The target is a 14-3-3 domain-containing protein.

Target sequence: MKGDYYRYIAEFSTGEKRNKAADNADQAYKDATNIAQSELQVTHPIRLGLALNYSVFYYEVLNQPEEACKMARKAFEDAIAELDNVSEDSYKDSTLIMQLLRDNLTLWTSDQDGGDGAA

Starting nanobody, numbered sequentially along the chain: ELQLVESGGGLVQAGGSLTVSCAASGDTPSILSIGWSRQAPGKERELVAEIIFGRVIKYADTVKGRFTISRDNAKNTLYLQMNSLKPEDTAMYYCAAKAPGEDGGREIHWGQGTQVTVSG

Folding the sequences together gives this model.
């Protein structure tokens, strides 16, 4: 949530204010990611949602689409490896966020690949 | 509602090849993963190959290097190319799709199956 606030500010600001807000957002996302990785399973909806939002920050605010894809792909593939272990109570929420990660990856790699997509 | 129809099974000699197909129709956008399972006589159904979220492919160790799963999204058709077939590959092969149910839990939708028999 704190990262999302500073991300919003960076998107509607320019110059020094934008750069400072972007740095604050990045630090907030890093802090949240460290906590999520130490306390939550790779399939947890909060951990997946954080990876989704942080990857969007990389793509839209930092203009680093390759790093955004790498982050989203890692979260997606780690979750795939543990998908059989997701509780029934979390299955729908976790798989929904995984679909959002996949959809972003599809969109982001089709923009970079120029139409030479996977089969 | 989601429907899965397998075809292409038959009798083949050991060392031979066979391709089975699964045509998906109905609520295909809800599918999270789709793949093949098989059940030999007297044994439990086992996963053979699966395409997960349209991006990640898994194979059972017993078929790695011999079987290839693929998908034609335009036709909503899943394929399993089986090479170097062995008598122990004899089984009913089922197409299976996984989707979340109305309660948010895991649901598996099965086709009717297609018999593959490997002789010799």
């Amino acid at each position: 949530m704190k990262g999302d606030y500073y991300r919003y500010i960076a998107e509607f600001s320019t110059g020094e204010k934008r750069n400072k807000a972007a740095d604050n957002a990045d630090q907030a996302y890093k802090d949240a990611t460290n906590i999520a990785q130490s306390e939550l399973q790779v399939t947890h909806p909060i951990r997946l949602g954080l990876a989704l939002n942080y990857s969007v920050f990389y793509y839209e605010v930092l203009n680093q689409p390759e790093e955004a894809c790498k982050m989203a792909r890692k979260a997606f593939e780690d979750a795939i490896a543990e998908l059989d272990n997701v509780s029934e109570d979390s299955y729908k929420d976790s798989t929904l966020i995984m679909q959002l990660l996949r959809d972003n990856l599809t969109l982001w790699t089709s923009d970079q690949d120029g139409g030479d997509g996977a089969a | 509602e989601l429907q899965l129809v397998e075809s292409g099974g038959g009798l083949v000699q050991a060392g031979g090849s066979l391709t089975v197909s699964c045509a998906a129709s109905g609520d295909t956008p809800s599918i999270l993963s789709i793949g093949w399972s098989r059940q030999a006589p007297g044994k439990e159904r086992e996963l053979v190959a699966e395409i997960i979220f349209g991006r990640v492919i898994k194979y059972a160790d017993t078929v790695k290097g011999r079987f290839t799963i693929s998908r034609d999204n335009a036709k909503n058709t899943l394929y399993l190319q089986m090479n170097s077939l062995k008598p122990e590959d004899t089984a009913m092969y089922y197409c299976a799709a996984k989707a979340p149910g109305e309660d948010g839990g895991r649901e598996i939708h099965w086709g009717q199956g297609t018999q593959v028999t490997v002789s010799g």

Every structure and binding outcome here is predicted, and none has been measured.

Up, down, or flat: where does binding go with isoleucine in place of the binder's Val56?

Result: Down, by prediction. Val56, in CDR2, rests against the target's Ile80, and with isoleucine no reliable pose emerges. One extra carbon may be too much for a close fit. The starting design remains the reference, the best so far, and keeps that place unless a candidate beats it.

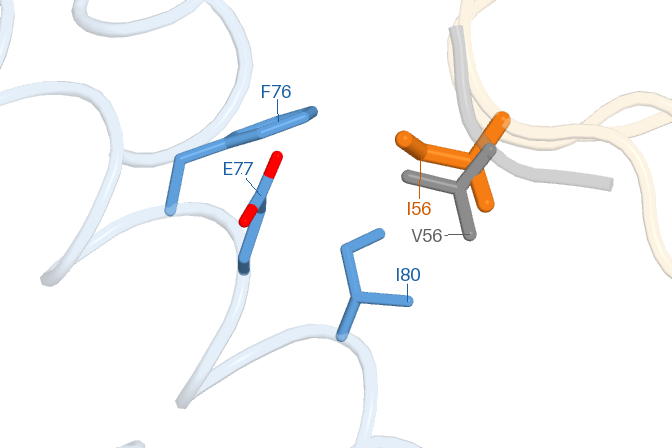
Isoleucine (orange) in place of Val56 (gray), with the target's Phe76, Glu77 and Ile80 in blue. Each close-up shows one of several predicted models, with close polar atoms joined by dashes; the description keeps to bonds found in a majority of the models.

Would tyrosine in place of Leu32, with serine in place of Gly104, compromise the binder's hold on the target?

Result: Yes, the predicted hold is far weaker. Leu32 in CDR1 touches the target's Tyr91, Thr95 and Gln99, while Gly104 in CDR3 makes a backbone-to-backbone hydrogen bond with the target's Lys92. The candidate cannot be placed with confidence. Tyrosine may crowd its site, or serine may disturb a loop shape that needs glycine.

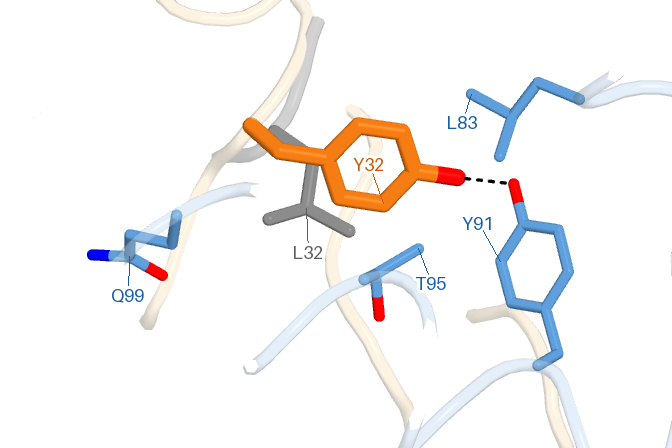
Tyrosine in place of Leu32, beside the target's Tyr91, Thr95 and Gln99.

Would a candidate with glutamate in place of Arg55 bind less well than the reference?

Result: No, it is predicted to bind better. Arg55 in CDR2 lies against the target's Phe76 and Arg102, with its positive charge close to the target's Arg73. Glutamate keeps the contact with Arg102, and the gain probably comes from relieving repulsion between like charges. It comes despite the loss of this position's Phe76 contact and of the one between the binder's Leu32 and the target's Gln99. This candidate becomes the reference.

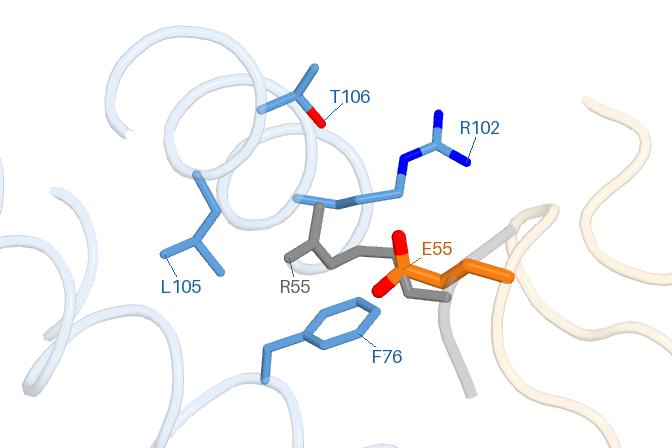
Glutamate in place of Arg55, with the target's Phe76 and Arg102.

Does lysine in place of the binder's Gly105, with leucine in place of Arg106, improve binding?

Result: No, predicted binding is much worse. In CDR3, Gly105 only grazes the target, but Arg106 forms a salt bridge with the target's Glu88, hydrogen-bonds to Glu88 and the Leu83 backbone, and leans on Tyr91. No dependable pose is found. Leucine cannot supply arginine's polar side-chain contacts, although lysine may share the blame.

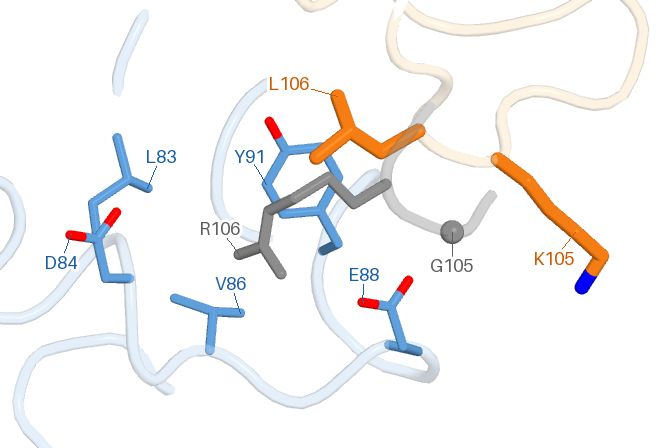
Lysine in place of Gly105 and leucine in place of Arg106, laid onto the reference pose near the target's Leu83, Glu88 and Tyr91.

What is the net effect of giving the reference aspartate in place of Gly101 and leucine in place of Arg106?

Result: A large net loss in predicted binding. Gly101 in CDR3 has no lasting contact with the target, and the candidate has no convincing pose. Losing Arg106 is common to this candidate and the previous one, which suggests a cause without isolating it.

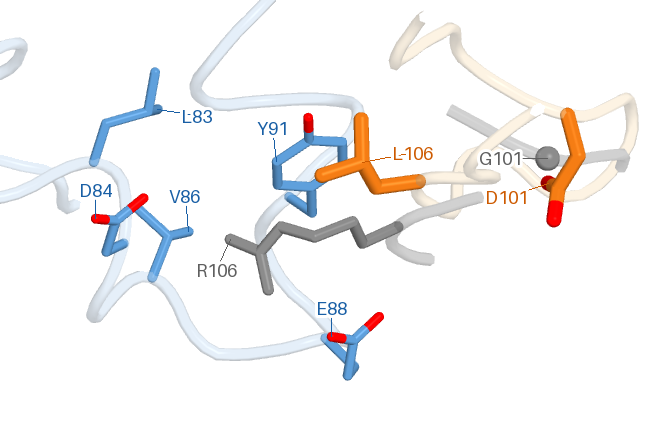
Aspartate in place of Gly101 and leucine in place of Arg106, overlaid on the reference pose with the target's Leu83, Glu88 and Tyr91.

Does aspartate in place of Gly105 undermine what the reference already does well?

Result: Yes, modelled binding falls sharply. The glycine brushes the target's Glu88 and Tyr91, so aspartate would bring a negative charge close to an acidic side chain. Repulsion is plausible, though there is no trustworthy pose to confirm it.

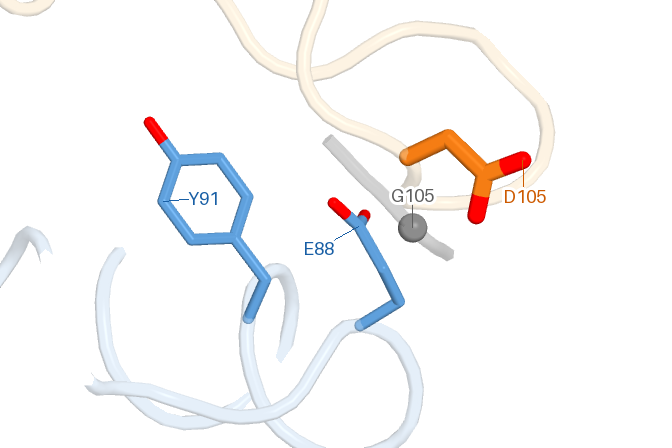
Aspartate in place of Gly105, with the target's Glu88 and Tyr91.

Is binding up, down, or flat with aspartate in place of the binder's Leu32 and alanine in place of Gly104?

Result: Far down in the prediction. Aspartate puts a charge where leucine meets the target's Tyr91 and Thr95, and alanine may strain the backbone that bonds to the target's Lys92. The complex is too uncertain to read, and either substitution could be responsible.

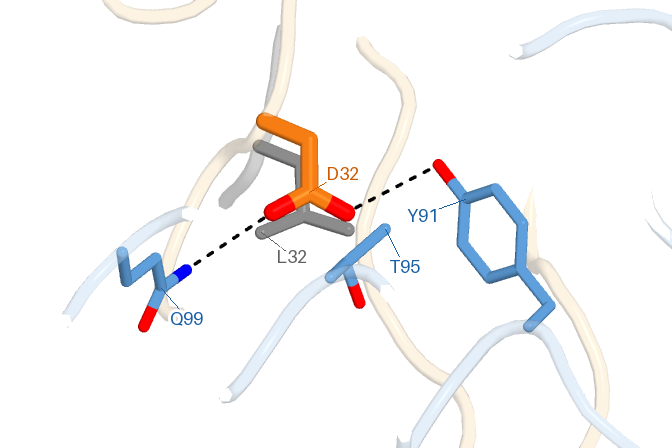
Aspartate in place of Leu32, with the target's Tyr91, Thr95 and Gln99.

Would glutamine in place of Phe53, with glycine in place of Arg106, be likely to loosen the binder's hold?

Result: Yes, it is expected to loosen greatly. Phe53 in CDR2 sits in a largely hydrophobic patch formed by the target's helical residues Phe76, Ile80, Thr95, Met98 and Gln99. Glutamine trades that ring for a polar amide, while glycine removes the arginine side chain altogether. No reliable pose remains, and both losses may contribute.

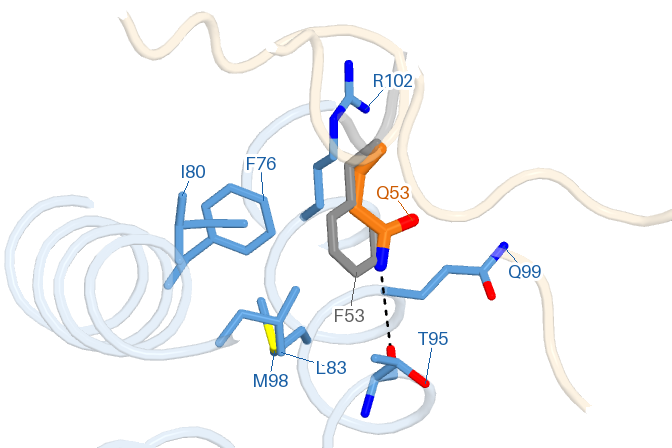
Glutamine in place of Phe53, among the target's Phe76, Ile80, Thr95, Met98 and Gln99.

Would the binder do less well with methionine in place of Arg106?

Result: Yes, it is predicted to bind far less well. This time the arginine is the only residue changed, and that is enough to leave the pose uncertain. Methionine is long and flexible but uncharged, so the position probably needs arginine's charge and hydrogen bonding near the target's Glu88 and Leu83.

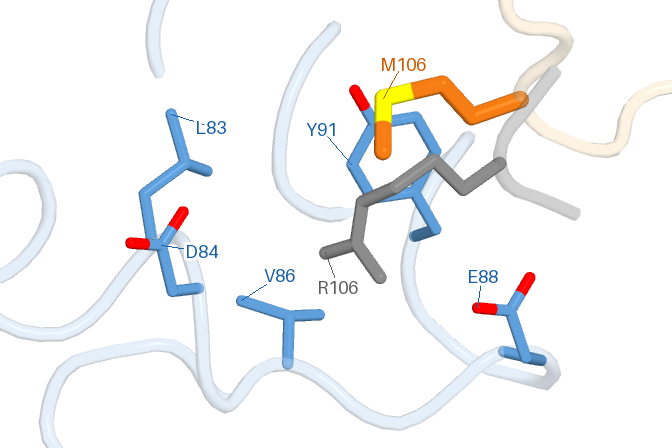
Methionine in place of Arg106, set on the reference pose beside the target's Leu83, Asp84, Glu88 and Tyr91.

Does tryptophan in place of the binder's Phe53 improve binding?

Result: No, computed binding is far worse. Tryptophan is still aromatic, but its double ring may not fit where phenylalanine nestles among the target's Phe76, Ile80 and Met98. Without a credible pose, crowding remains an inference.

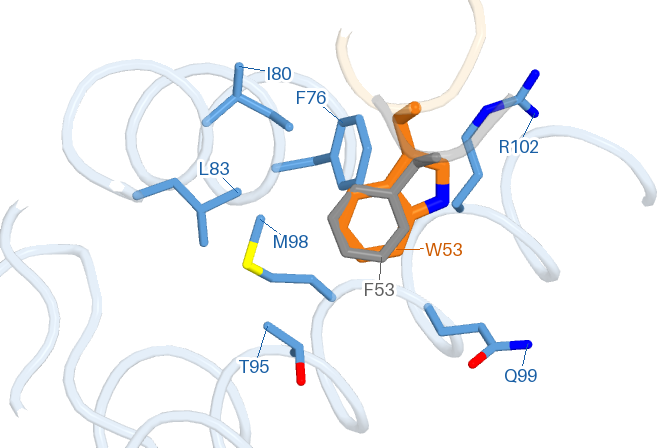
Tryptophan in place of Phe53, with the target's Phe76, Ile80, Thr95, Met98 and Gln99.

What is the net effect of proline in place of the binder's Leu32, with alanine in place of Gly105?

Result: A net gain in predicted binding. Proline keeps leucine's contact with the target's Thr95 but gives up Tyr91. Alanine settles against the target's Glu88, which glycine hardly reaches, and the binder's Lys98 gains a salt bridge with the target's Asp84. Neither substitution can be credited alone, and both join Glu55 in the new reference.

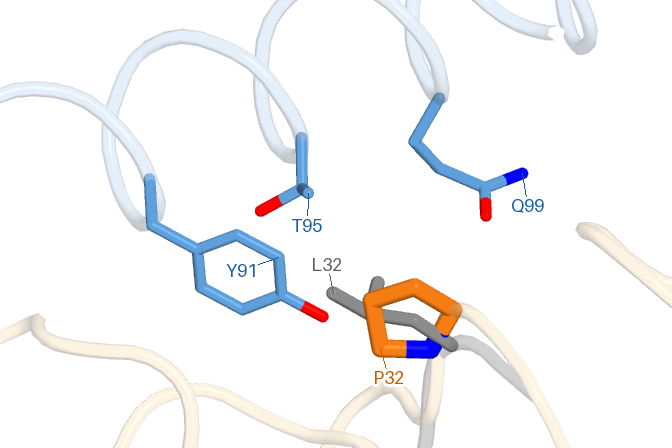
Proline in place of Leu32, with the target's Tyr91, Thr95 and Gln99.

Does isoleucine in place of Glu55 undermine what the reference does well?

Result: No, it is predicted to keep pace. Glu55 now forms a salt bridge with the target's Arg102, and isoleucine exchanges that for a hydrophobic contact with the target's Phe76. The tie suggests that avoiding a positive charge here matters more than supplying a negative one. The reference keeps glutamate.

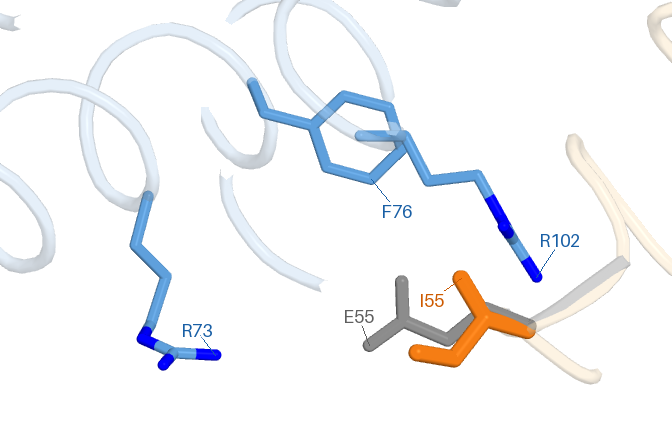
Isoleucine in place of Glu55, near the target's Arg73, Phe76 and Arg102.

Up, down, or flat: what does methionine in place of Arg106 do to binding in the present reference?

Result: Far down, as computed. Here Arg106 makes a salt bridge with the target's Asp84 and rests on the target's Tyr91. Methionine keeps the tyrosine contact, and the binder's Pro32 picks one up too, but the bridge is gone. Nonpolar contact apparently cannot replace arginine's polar tip.

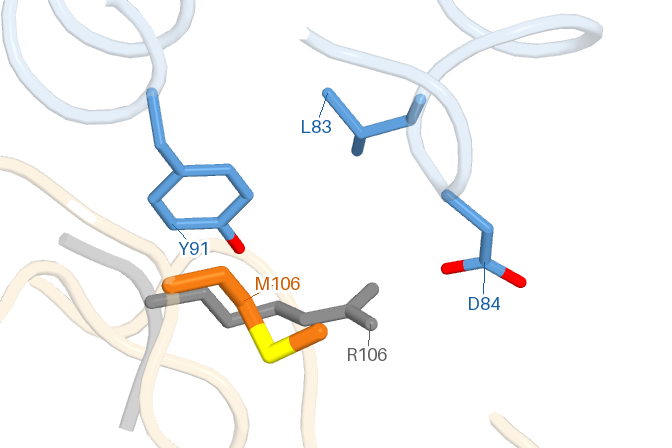
Methionine in place of Arg106, with the target's Leu83, Asp84 and Tyr91.

Would tryptophan in place of the binder's Lys98 compromise its hold?

Result: Yes, the modelled hold weakens. This CDR3 position loses its salt bridge with the target's Asp84 and makes a backbone hydrogen bond to the target's Tyr91 instead. The binder's Glu55 also ends up near the target's Glu77, a like charge. Either electrostatic change could contribute.

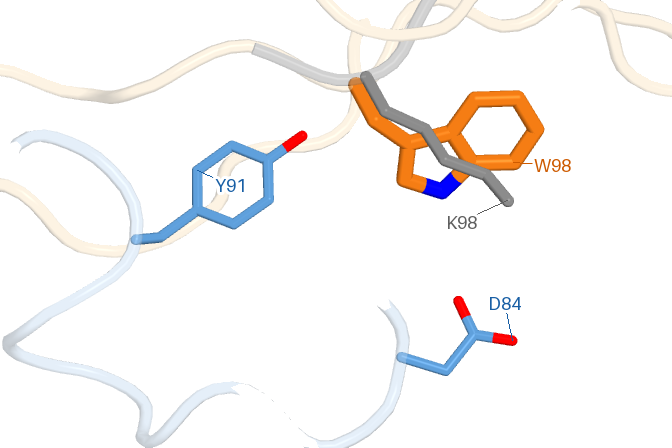
Tryptophan in place of Lys98, beside the target's Asp84 and Tyr91.

Would a candidate with histidine in place of Pro100 and tyrosine in place of Arg106 bind less well than the reference?

Result: Yes, far less well by prediction. Pro100 in CDR3 lies against the target's Tyr91 and Lys92, and histidine may unsettle that stretch of loop. Tyrosine cannot reproduce arginine's salt bridge with the target's Asp84. The pose is unreliable, and the two effects cannot be separated.

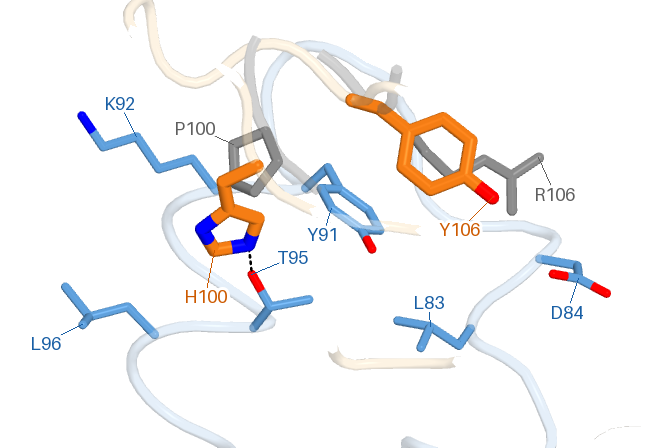
Histidine in place of Pro100 and tyrosine in place of Arg106, with the target's Asp84, Tyr91 and Lys92.

Does valine in place of the binder's Pro32 improve binding?

Result: Yes, predicted binding improves. Proline touches only the target's Thr95, whereas valine reaches Tyr91 as well, so a compact, branched side chain seems to suit this surface. The salt bridge between the binder's Lys98 and the target's Asp84 disappears, which suggests it is dispensable. This candidate becomes the reference.

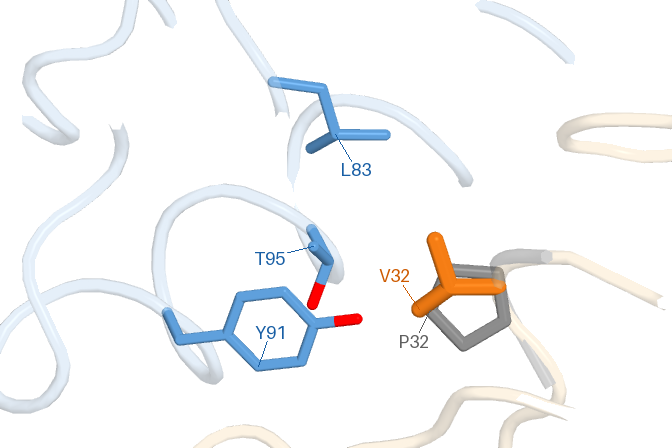
Valine in place of Pro32, with the target's Leu83, Tyr91 and Thr95.

What is the net effect of giving the reference threonine in place of Phe53?

Result: A large net loss in modelled binding. Threonine still touches the target's Phe76 and adds a backbone hydrogen bond to its Arg102, but the contacts with the target's Ile80, Thr95, Met98 and Gln99 vanish. It is probably too small to fill the space the ring occupies.

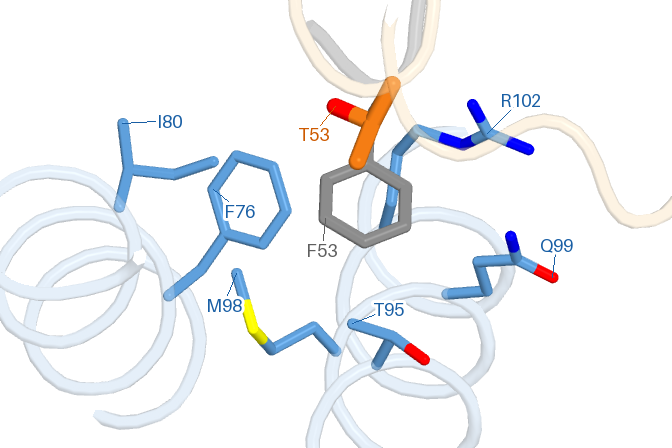
Threonine in place of Phe53, with the target's Phe76, Ile80, Met98 and Arg102.

Does histidine in place of Phe53, with tryptophan in place of Glu55, undermine the reference?

Result: Yes, predicted binding drops steeply. Histidine offers the hydrophobic patch a smaller, more polar ring, and tryptophan removes the charge with which Glu55 now bridges to the target's Arg73 and Arg102. Either could matter, and no dependable pose settles it.

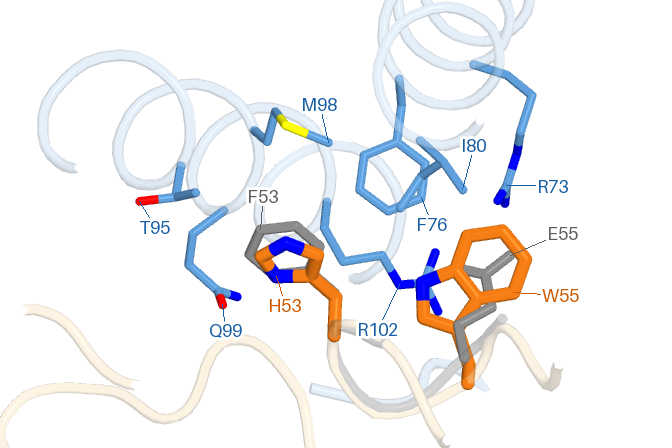
Histidine in place of Phe53 and tryptophan in place of Glu55, laid onto the reference pose with the target's Arg73, Phe76, Met98 and Arg102.

Is binding up, down, or flat with asparagine in place of both the binder's Ile31 and its Phe53?

Result: Far down, by prediction. Ile31 in CDR1 makes no consistent contact with the target, so losing the Phe53 ring is the likelier cause. The candidate cannot be placed reliably, however, and an indirect effect on CDR1 remains possible.

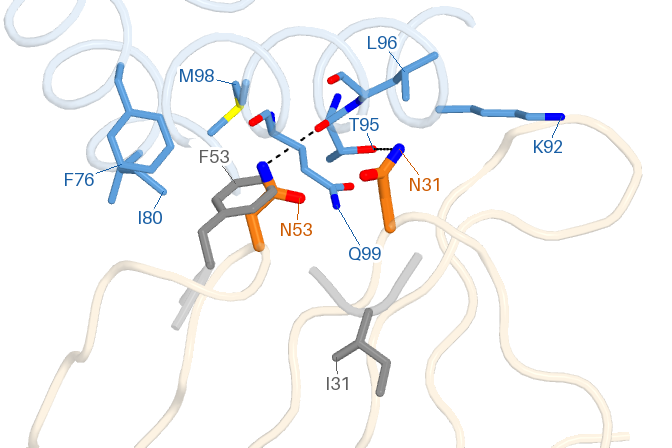
Asparagine in place of both Ile31 and Phe53, with the target's Phe76, Ile80, Thr95, Met98 and Gln99.

The best design overall has valine in place of Leu32, glutamate in place of Arg55 and alanine in place of Gly105. It is predicted to bind far better than the starting nanobody, and its interface is modelled with confidence.

Final sequence: ELQLVESGGGLVQAGGSLTVSCAASGDTPSIVSIGWSRQAPGKERELVAEIIFGEVIKYADTVKGRFTISRDNAKNTLYLQMNSLKPEDTAMYYCAAKAPGEDGAREIHWGQGTQVTVSG

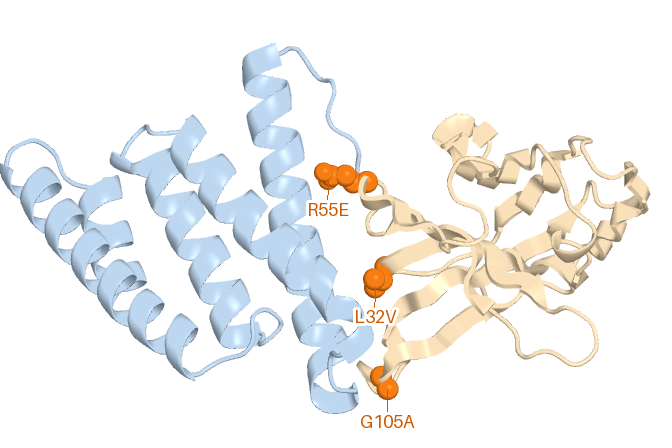
The final complex, with the target in pale blue, the binder in pale orange and the side chains that differ from the start as orange spheres.

What, then, does this target want from a binder? The predictions favor two anchors: phenylalanine at position 53, in the patch around the target's Phe76, Ile80 and Met98, and arginine at 106, bonding to the target's Leu83 backbone and resting on its Tyr91. The arginine's salt bridges vary between models and are absent from the final one, yet every candidate that replaces it fares far worse.

Around these anchors, the predictions favor a compact hydrophobic residue such as valine at 32, against the target's Tyr91 and Thr95, and glutamate or isoleucine at 55. The binder's Ile52 and Val56 cover the target's Ile80, while its Pro100, Gly104 and small Ala105 fit CDR3 against the target's Glu88, Tyr91 and Lys92. The predictions argue against a larger or smaller residue at 53, an uncharged one at 106, added bulk at 56 or 98, and like charges facing the target, whether positive at 55 or negative at 105.